Researcher: A histidine on an exposed strand of our target, UPF0225 protein PA14_50900 from Pseudomonas aeruginosa, meets both CDR1 and CDR3 of a nanobody binder.

The target sequence is MTQPTCPCGSGDPLDDCCGRYHQGHPAPTAEALMRSRYSAYALGLVDYLRDTTLPAQQAGLDLDGIRAWSHGSTWLGLEVENHEVLGGQPEHARVTFVARWHDAEGEHAHRECSGFVQRNGRWYFLDPTVALKLGRNDPCPCGAGGKLKKCCGPWIT

The starting nanobody, numbered sequentially rather than by an antibody scheme, is QLQLVESGGGLVQAGGSMRLSCAASRNLYDAIMGWHRQAPGKQRELVAKIEDGGTNYADSVKGRFTISRDNTKNTVYLQMNSLKVEDTAVYYCAAARPSSFLRYWGQGTQVTVSS

Predicted starting complex, target first:
């Protein structure tokens, strides 16, 4: 009996790929985090999706909505097209990818560019769908001390 | 959190035109945006979608409907021309971002096409 391959599409067994990150090891790059979030979604690990989102945004996540879409969809794969480390303090990155899924309306493919920030040795997804009541000159909610507009703002405002 | 608000619906004569708008409460610049509709007694069906790589339309509306997006206003539009009585339905705006693993729906706007 073969081990299940990782849903992220790497071709590796889950335990040798994203499974380590699901168990608590920090993903070493924004790309690895994105792949681990994709595989976590396919495996129903909603807490992992919450915990890897920018902490200030976590209370605003619609976890029930995430579960609902997961139940209505079958995820067919993820193709990472580009991973760009943007630098800065804190470090930011973006990952461009194509996600594929199947639902009642057929098969879908969507290309997306997502932003990430590294804090205290861990990468976090910057979720543009979660509103924070902050002005552009307020301290960035990532906790690094800079102004929102010059830090995570482009990704979460 | 994310809200989608449709507008522009109403009553129109067959053969006429109407434009629907869907304003998003946040910038969704690379999200999949789309329109679905549900006629009385029927299941909800995809009408049109727009994403970074292009547009897609249901066969029943090709050549008559056009979806477009204005990212500076966080708004997606559905221009409906040559309307038919069978286009009568509640039209729902939809948005999805795979990275957020969420799909959002608006509350819907009624379009009624009279003969």
């Amino acid at each position: 009996m073969t081990q299940p391959t990782c849903p992220c599409g790497s071709g590796d067994p889950l335990d040798d790929c994203c499974g380590r990150y699901h168990q608590g090891h920090p993903a070493p790059t924004a790309e690895a985090l994105m792949r681990s979030r994709y595989s976590a979604y396919a495996l129903g690990l909603v807490d992992y999706l919450r915990d890897t989102t920018l902490p200030a945004q976590q209370a605003g996540l619609d976890l029930d909505g995430i579960r609902a879409w997961s139940h209505g969809s079958t995820w067919l794969g993820l193709e990472v097209e580009n991973h760009e480390v943007l630098g800065g303090q804190p470090e930011h990155a973006r990952v461009t990818f194509v996600a594929r899924w199947h639902d009642a309306e057929g098969e879908h493919a969507h290309r997306e560019c997502s932003g990430f920030v590294q804090r205290n040795g861990r990468w976090y997804f910057l979720d543009p769908t979660v509103a924070l009541k902050l002005g552009r000159n307020d301290p960035c909610p990532c906790g690094a001390g800079g102004k929102l507009k010059k830090c995570c703002g482009p990704w979460i405002t | 959190q994310l809200q989608l608000v449709e507008s522009g619906g109403g009553l129109v004569q067959a053969g006429g035109s109407m434009r629907l708008s869907c304003a998003a409460s946040r910038n969704l610049y690379d999200a999949i945006m789309g329109w679905h509709r549900q006629a009385p007694g029927k299941q909800r069906e995809l009408v049109a979608k727009i994403e970074d790589g292009g547009t897609n339309y249901a066969d029943s509306v090709k050549g008559r409907f056009t979806i477009s997006r204005d990212n500076t206003k966080n708004t997606v539009y559905l221009q409906m021309n040559s309307l038919k009585v069978e286009d009568t339905a509640v039209y729902y705006c939809a948005a999805a971002r795979p990275s957020s693993f969420l799909r959002y729906w608006g509350q819907g706007t009624q379009v009624t096409v009279s003969s």

Modeller: All structures and binding outcomes here are predictions, with no affinity measurements behind them. Each trial makes replacements in the binder, starting from the best design so far, and only improvements carry forward.

Researcher: What comes of Asp30→Asn in CDR1 with Glu51→Ser in CDR2?

Modeller: Computed binding is about the same. Asn30 keeps the backbone hydrogen bond to target His110 and removes a negative charge beside target Glu112. Position 51 only grazes the target with either side chain.

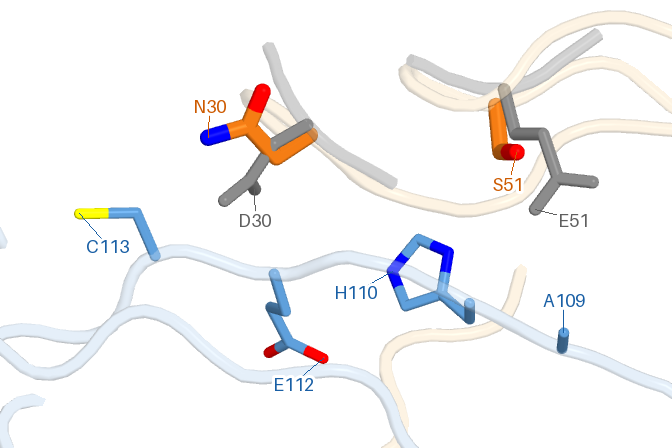
Asp30→Asn and Glu51→Ser near target His110 and Glu112, with old side chains gray, new ones orange and target residues blue. In every panel, a dashed line is a polar contact in that particular model; the text counts only contacts that most of the models share.

Researcher: And Leu102→Tyr, in CDR3?

Modeller: It is expected to make little difference. Tyrosine adds a hydrogen bond to target Asp62 but gives up leucine's contact with target Ile66, perhaps an even trade.

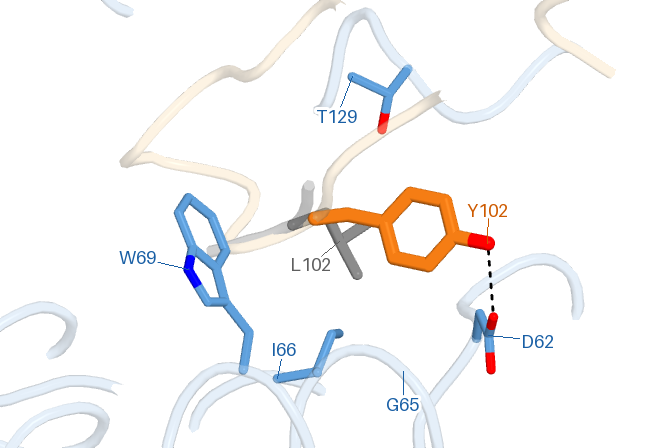
Leu102→Tyr beside target Asp62, Gly65 and Ile66.

Researcher: What about Leu102→Gln?

Modeller: It slightly outperforms leucine in silico and is kept. Glutamine still rests against target Ile66 while hydrogen bonding to the target's Asp62 backbone and Thr129. A flexible chain with an amide tip may suit this partly polar spot.

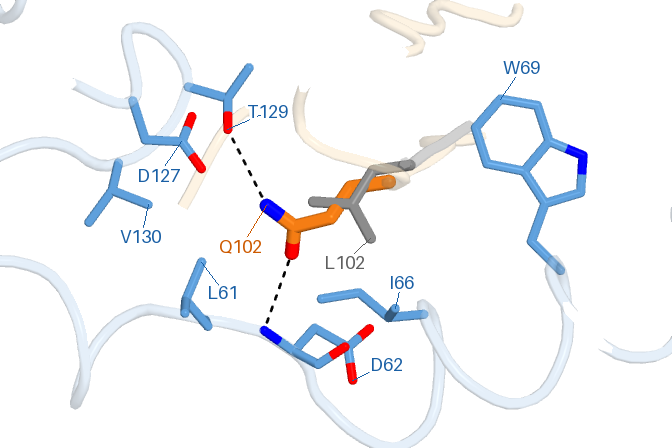
Leu102→Gln among target Asp62, Ile66 and Thr129.

Researcher: How does Phe101→Val fare, next door?

Modeller: Predicted binding holds steady. Valine loses the ring's contacts with target Arg37 and Tyr38, but still touches target Tyr41, Leu49 and Ile66, and its backbone hydrogen bonds to Tyr41.

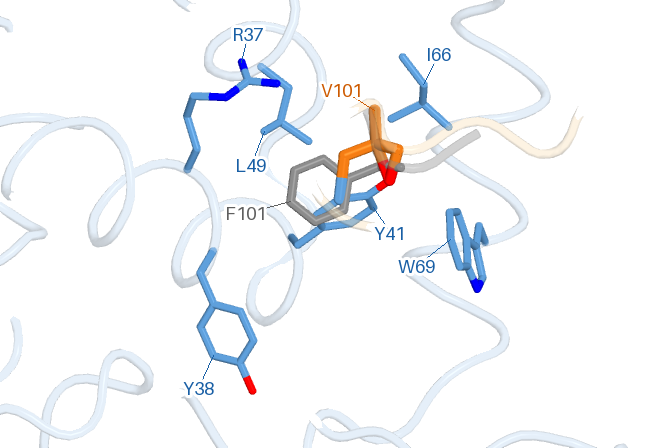
Phe101→Val facing target Tyr41, Leu49 and Ile66.

Researcher: And Ser100→Phe with Phe101→Met, both in CDR3?

Modeller: The pair is predicted to impair binding. Ser100 hydrogen bonds to target Asp127, which a phenylalanine side chain cannot do. However, this variant cannot be placed reliably on the target, so the cause stays uncertain.

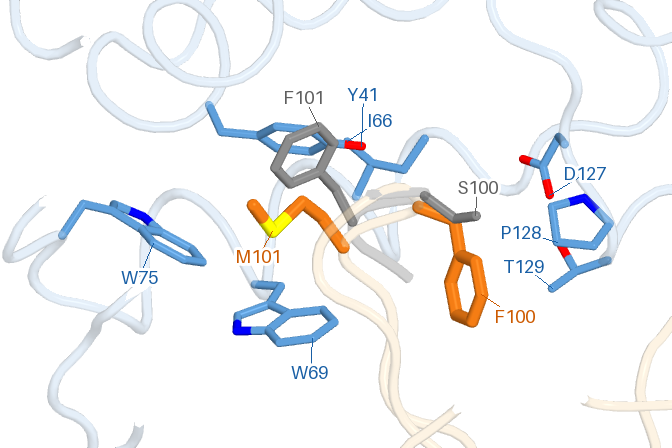
Ser100→Phe and Phe101→Met with target Tyr41, Trp69 and Asp127.

Researcher: What about Glu51→Ser with Arg97→Thr in CDR3?

Modeller: Computed binding goes down slightly. Glu51, which in the best design so far hydrogen bonds to target His110, gives way to a serine that scarcely reaches it. Threonine lacks arginine's salt bridge to target Glu112 and its bond to the target Cys113 backbone. Either replacement could be responsible.

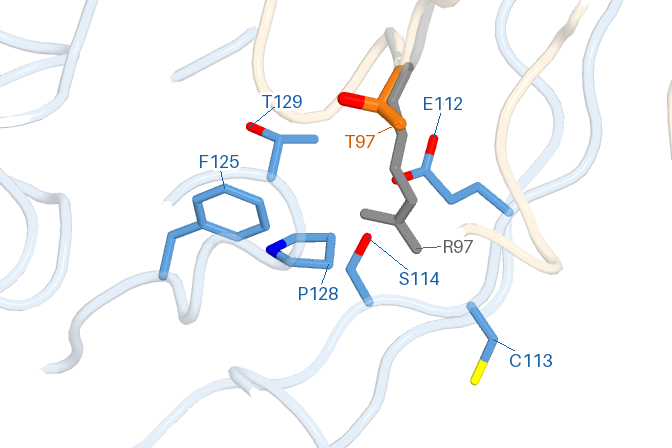
Arg97→Thr near target Glu112, Cys113 and Thr129.

Researcher: What does Ser99→Ala do in CDR3?

Modeller: It is expected to neither help nor hurt. The hydroxyl's bonds to target Glu112 and Ser114 disappear, while backbone bonds to target Arg37 and Glu112 remain. New nonpolar contact with target Met34 and Phe97 may compensate.

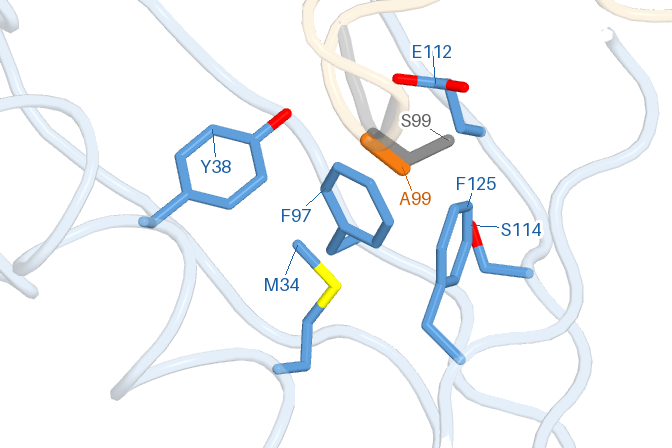
Ser99→Ala among target Met34, Phe97, Glu112 and Ser114.

Researcher: And Lys49→Tyr, in CDR2?

Modeller: The two are about level in silico. Tyrosine hydrogen bonds to target His108, as lysine does, and also leans against it, without evident benefit.

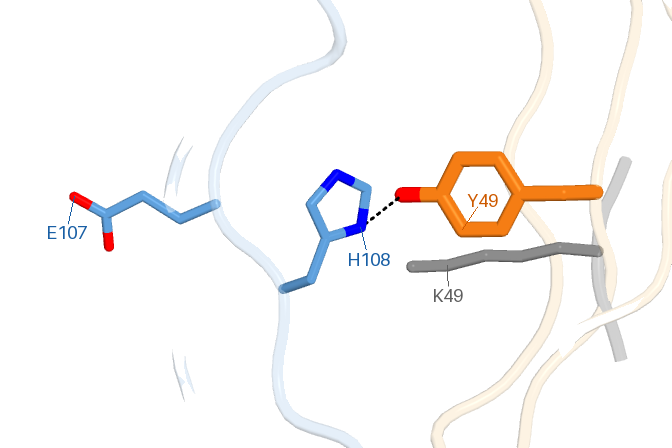
Lys49→Tyr beside target Glu107 and His108.

Researcher: How about Ile32→Leu, in CDR1?

Modeller: It is expected to enhance affinity and carries forward. Both isomers lie against target Trp101 and His110. Moving the branch away from the backbone may fit those rings better, though the contacts themselves don't explain the gain.

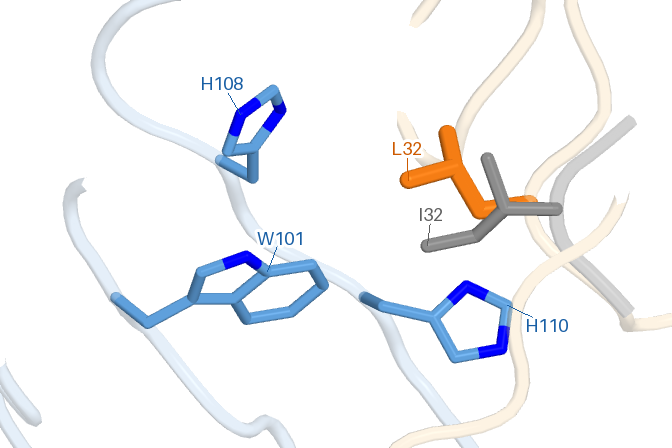
Ile32→Leu against target Trp101 and His110.

Researcher: What happens with Lys49→Gln?

Modeller: Computed binding goes up, making this the best design so far. Yet lysine's hydrogen bonds to target His108 and the target Glu107 backbone vanish, and glutamine merely brushes His108. The reason is unclear: losing the positive charge is not explanation enough, since tyrosine loses it too.

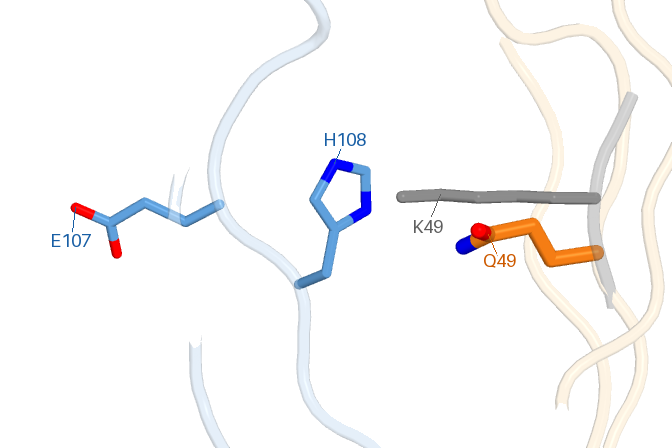
Lys49→Gln near target Glu107 and His108.

Researcher: And Arg97→Ser with Phe101→Ala?

Modeller: Predicted affinity hardly moves. Serine replaces the salt bridge to target Glu112 with a hydrogen bond. Alanine covers less surface than phenylalanine but still meets target Tyr41 and Ile66.

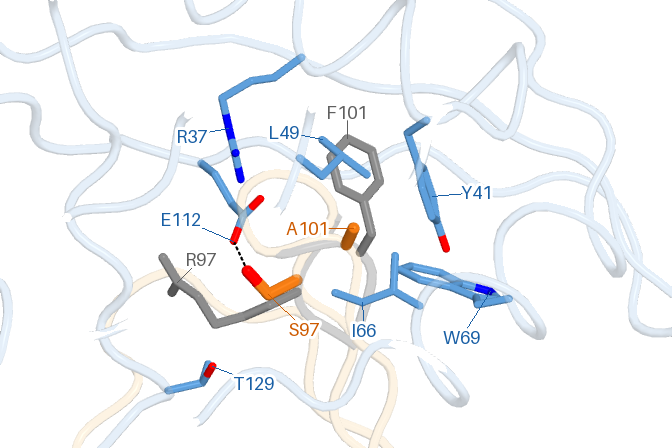
Arg97→Ser and Phe101→Ala with target Tyr41, Ile66 and Glu112.

Researcher: What does Glu51→Ser do alone?

Modeller: It underperforms in silico. Glutamate here lies against target His110 and hydrogen bonds to both it and the target Arg111 backbone, which serine seems too short to do. The starting design lacks those bonds, which may be why the first trial shows no cost.

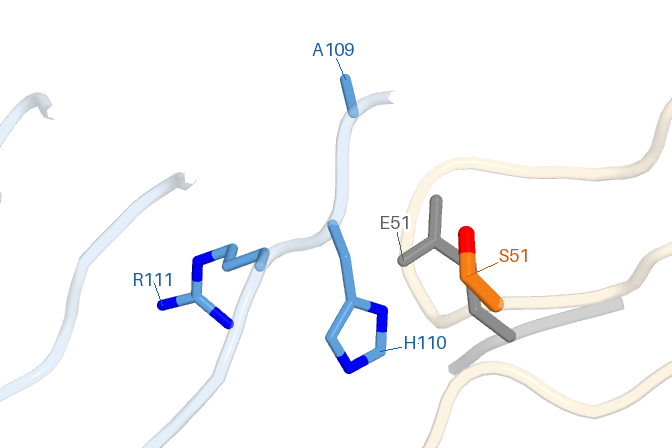
Glu51→Ser beside target Ala109, His110 and Arg111.

Researcher: And Phe101→Ala alone?

Modeller: Computed binding is essentially unchanged, despite lost contact with target Arg37, Tyr38 and Leu49. As with valine, the ring appears dispensable, however much surface it touches.

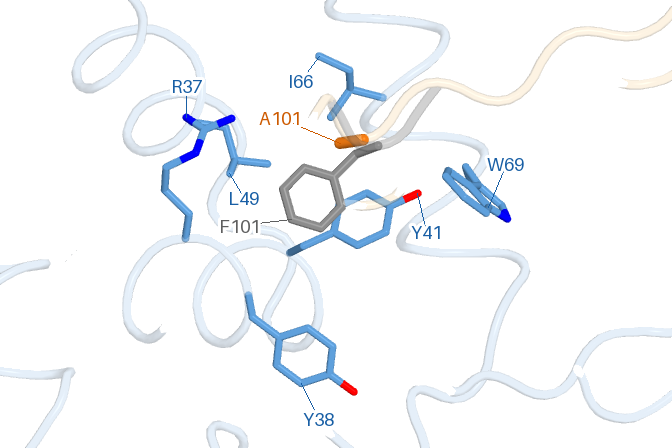
Phe101→Ala facing target Arg37, Tyr38, Tyr41 and Leu49.

Researcher: What about Pro98→Tyr, in CDR3?

Modeller: That is expected to hurt. Proline sits against target Ala99, Trp101 and His110. Tyrosine leaves Ala99 and reaches target Trp69 and Trp75, while its backbone hydrogen bond switches from target Tyr38 to Glu112. The large ring may displace the loop.

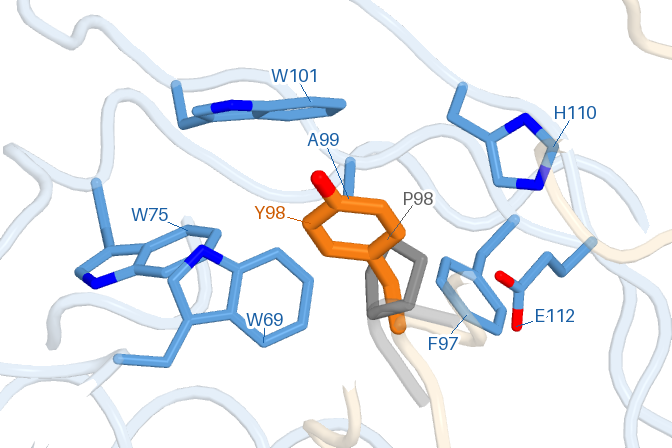
Pro98→Tyr among target Trp69, Trp75, Trp101 and His110.

Researcher: And Glu51→Gln with Ala96→Tyr in CDR3?

Modeller: Together they are expected to reduce affinity. Gln51 holds on to target His110 but trades the bond to the target's Arg111 backbone for one to Ala109. Tyr96 keeps alanine's contact with target Trp69, adds a hydrogen bond to it and reaches target Trp101, while binder Leu32 loses target His110. Crowding is plausible, but neither replacement is isolated.

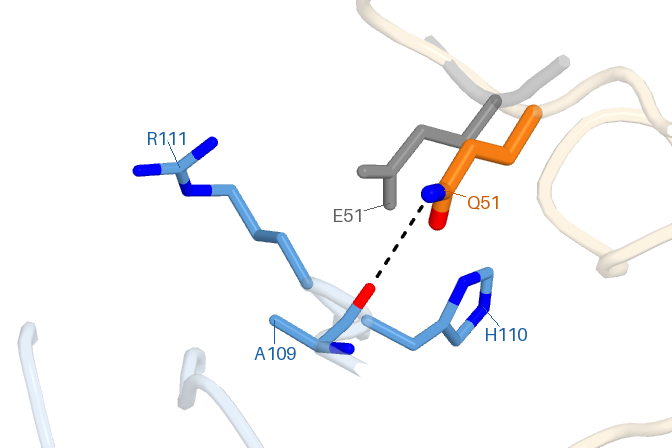
Glu51→Gln near target Ala109, His110 and Arg111.

Researcher: How about Arg97→Ser with Pro98→Val?

Modeller: The pair is predicted to improve binding slightly and is kept. Ser97 gives up the salt bridge and makes only glancing contact. Valine retains proline's contacts with target Trp101 and His110, adds target Trp75 and Phe97, and bonds through its backbone to target Glu112. A compact hydrophobic residue may suit this aromatic pocket, though Val98 is never tried alone.

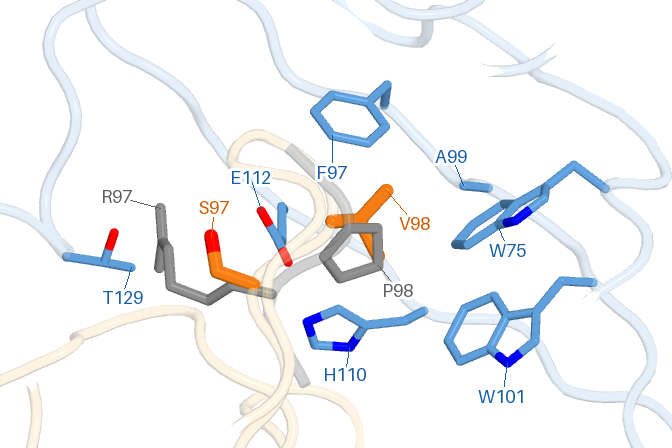
Arg97→Ser and Pro98→Val with target Trp75, Phe97, Trp101 and Glu112.

Researcher: And Ser99→Gly with Phe101→Ala?

Modeller: They perform about the same in silico as the best design so far. Glycine loses serine's side-chain bonds but preserves the backbone bonds to target Arg37 and Glu112. Alanine again settles for a smaller patch, on target Tyr41 and Ile66.

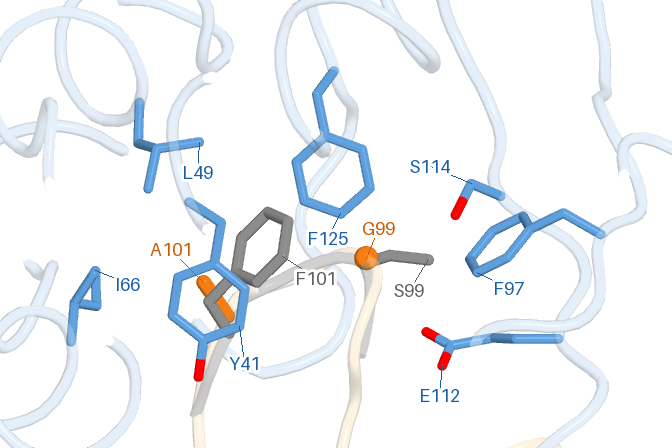
Ser99→Gly and Phe101→Ala near target Tyr41, Ile66, Glu112 and Ser114.

Researcher: Which design is best overall?

Modeller: The one carrying Ile32→Leu, Lys49→Gln, Arg97→Ser, Pro98→Val and Leu102→Gln. It far outperforms the start in silico, with moderate confidence in its predicted interface.

Its sequence is QLQLVESGGGLVQAGGSMRLSCAASRNLYDALMGWHRQAPGKQRELVAQIEDGGTNYADSVKGRFTISRDNTKNTVYLQMNSLKVEDTAVYYCAAASVSSFQRYWGQGTQVTVSS

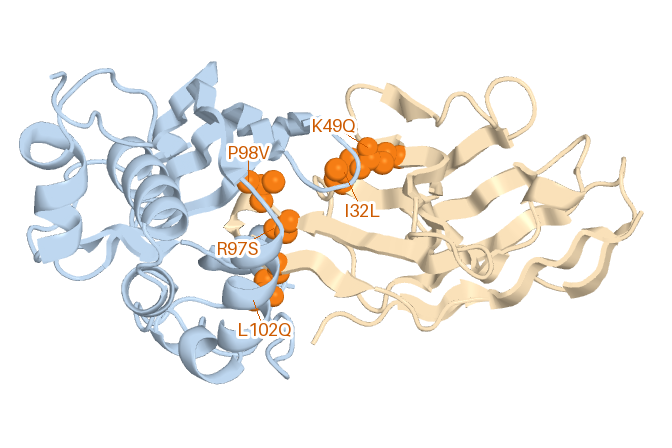
The final complex, with the target pale blue, the binder pale orange and side chains that differ from the start as orange spheres.

Researcher: So what does this target want from a binder?

Modeller: The predictions favor moderately sized aliphatic side chains against target Trp101 and His110: leucine at binder position 32 and valine at 98, the latter paired with Ser97. They also favor binder Glu51 reaching target His110 and the Arg111 backbone, binder Gln102 beside target Asp62 and Ile66, and, for unclear reasons, binder Gln49.

Binder position 99 seems to work mainly through its backbone and accepts serine, alanine or glycine, while 101 tolerates small nonpolar residues. The predictions argue against tyrosine at 98, shortening Glu51 to serine once it is engaged, and the pairs Ser100→Phe with Phe101→Met and Glu51→Gln with Ala96→Tyr.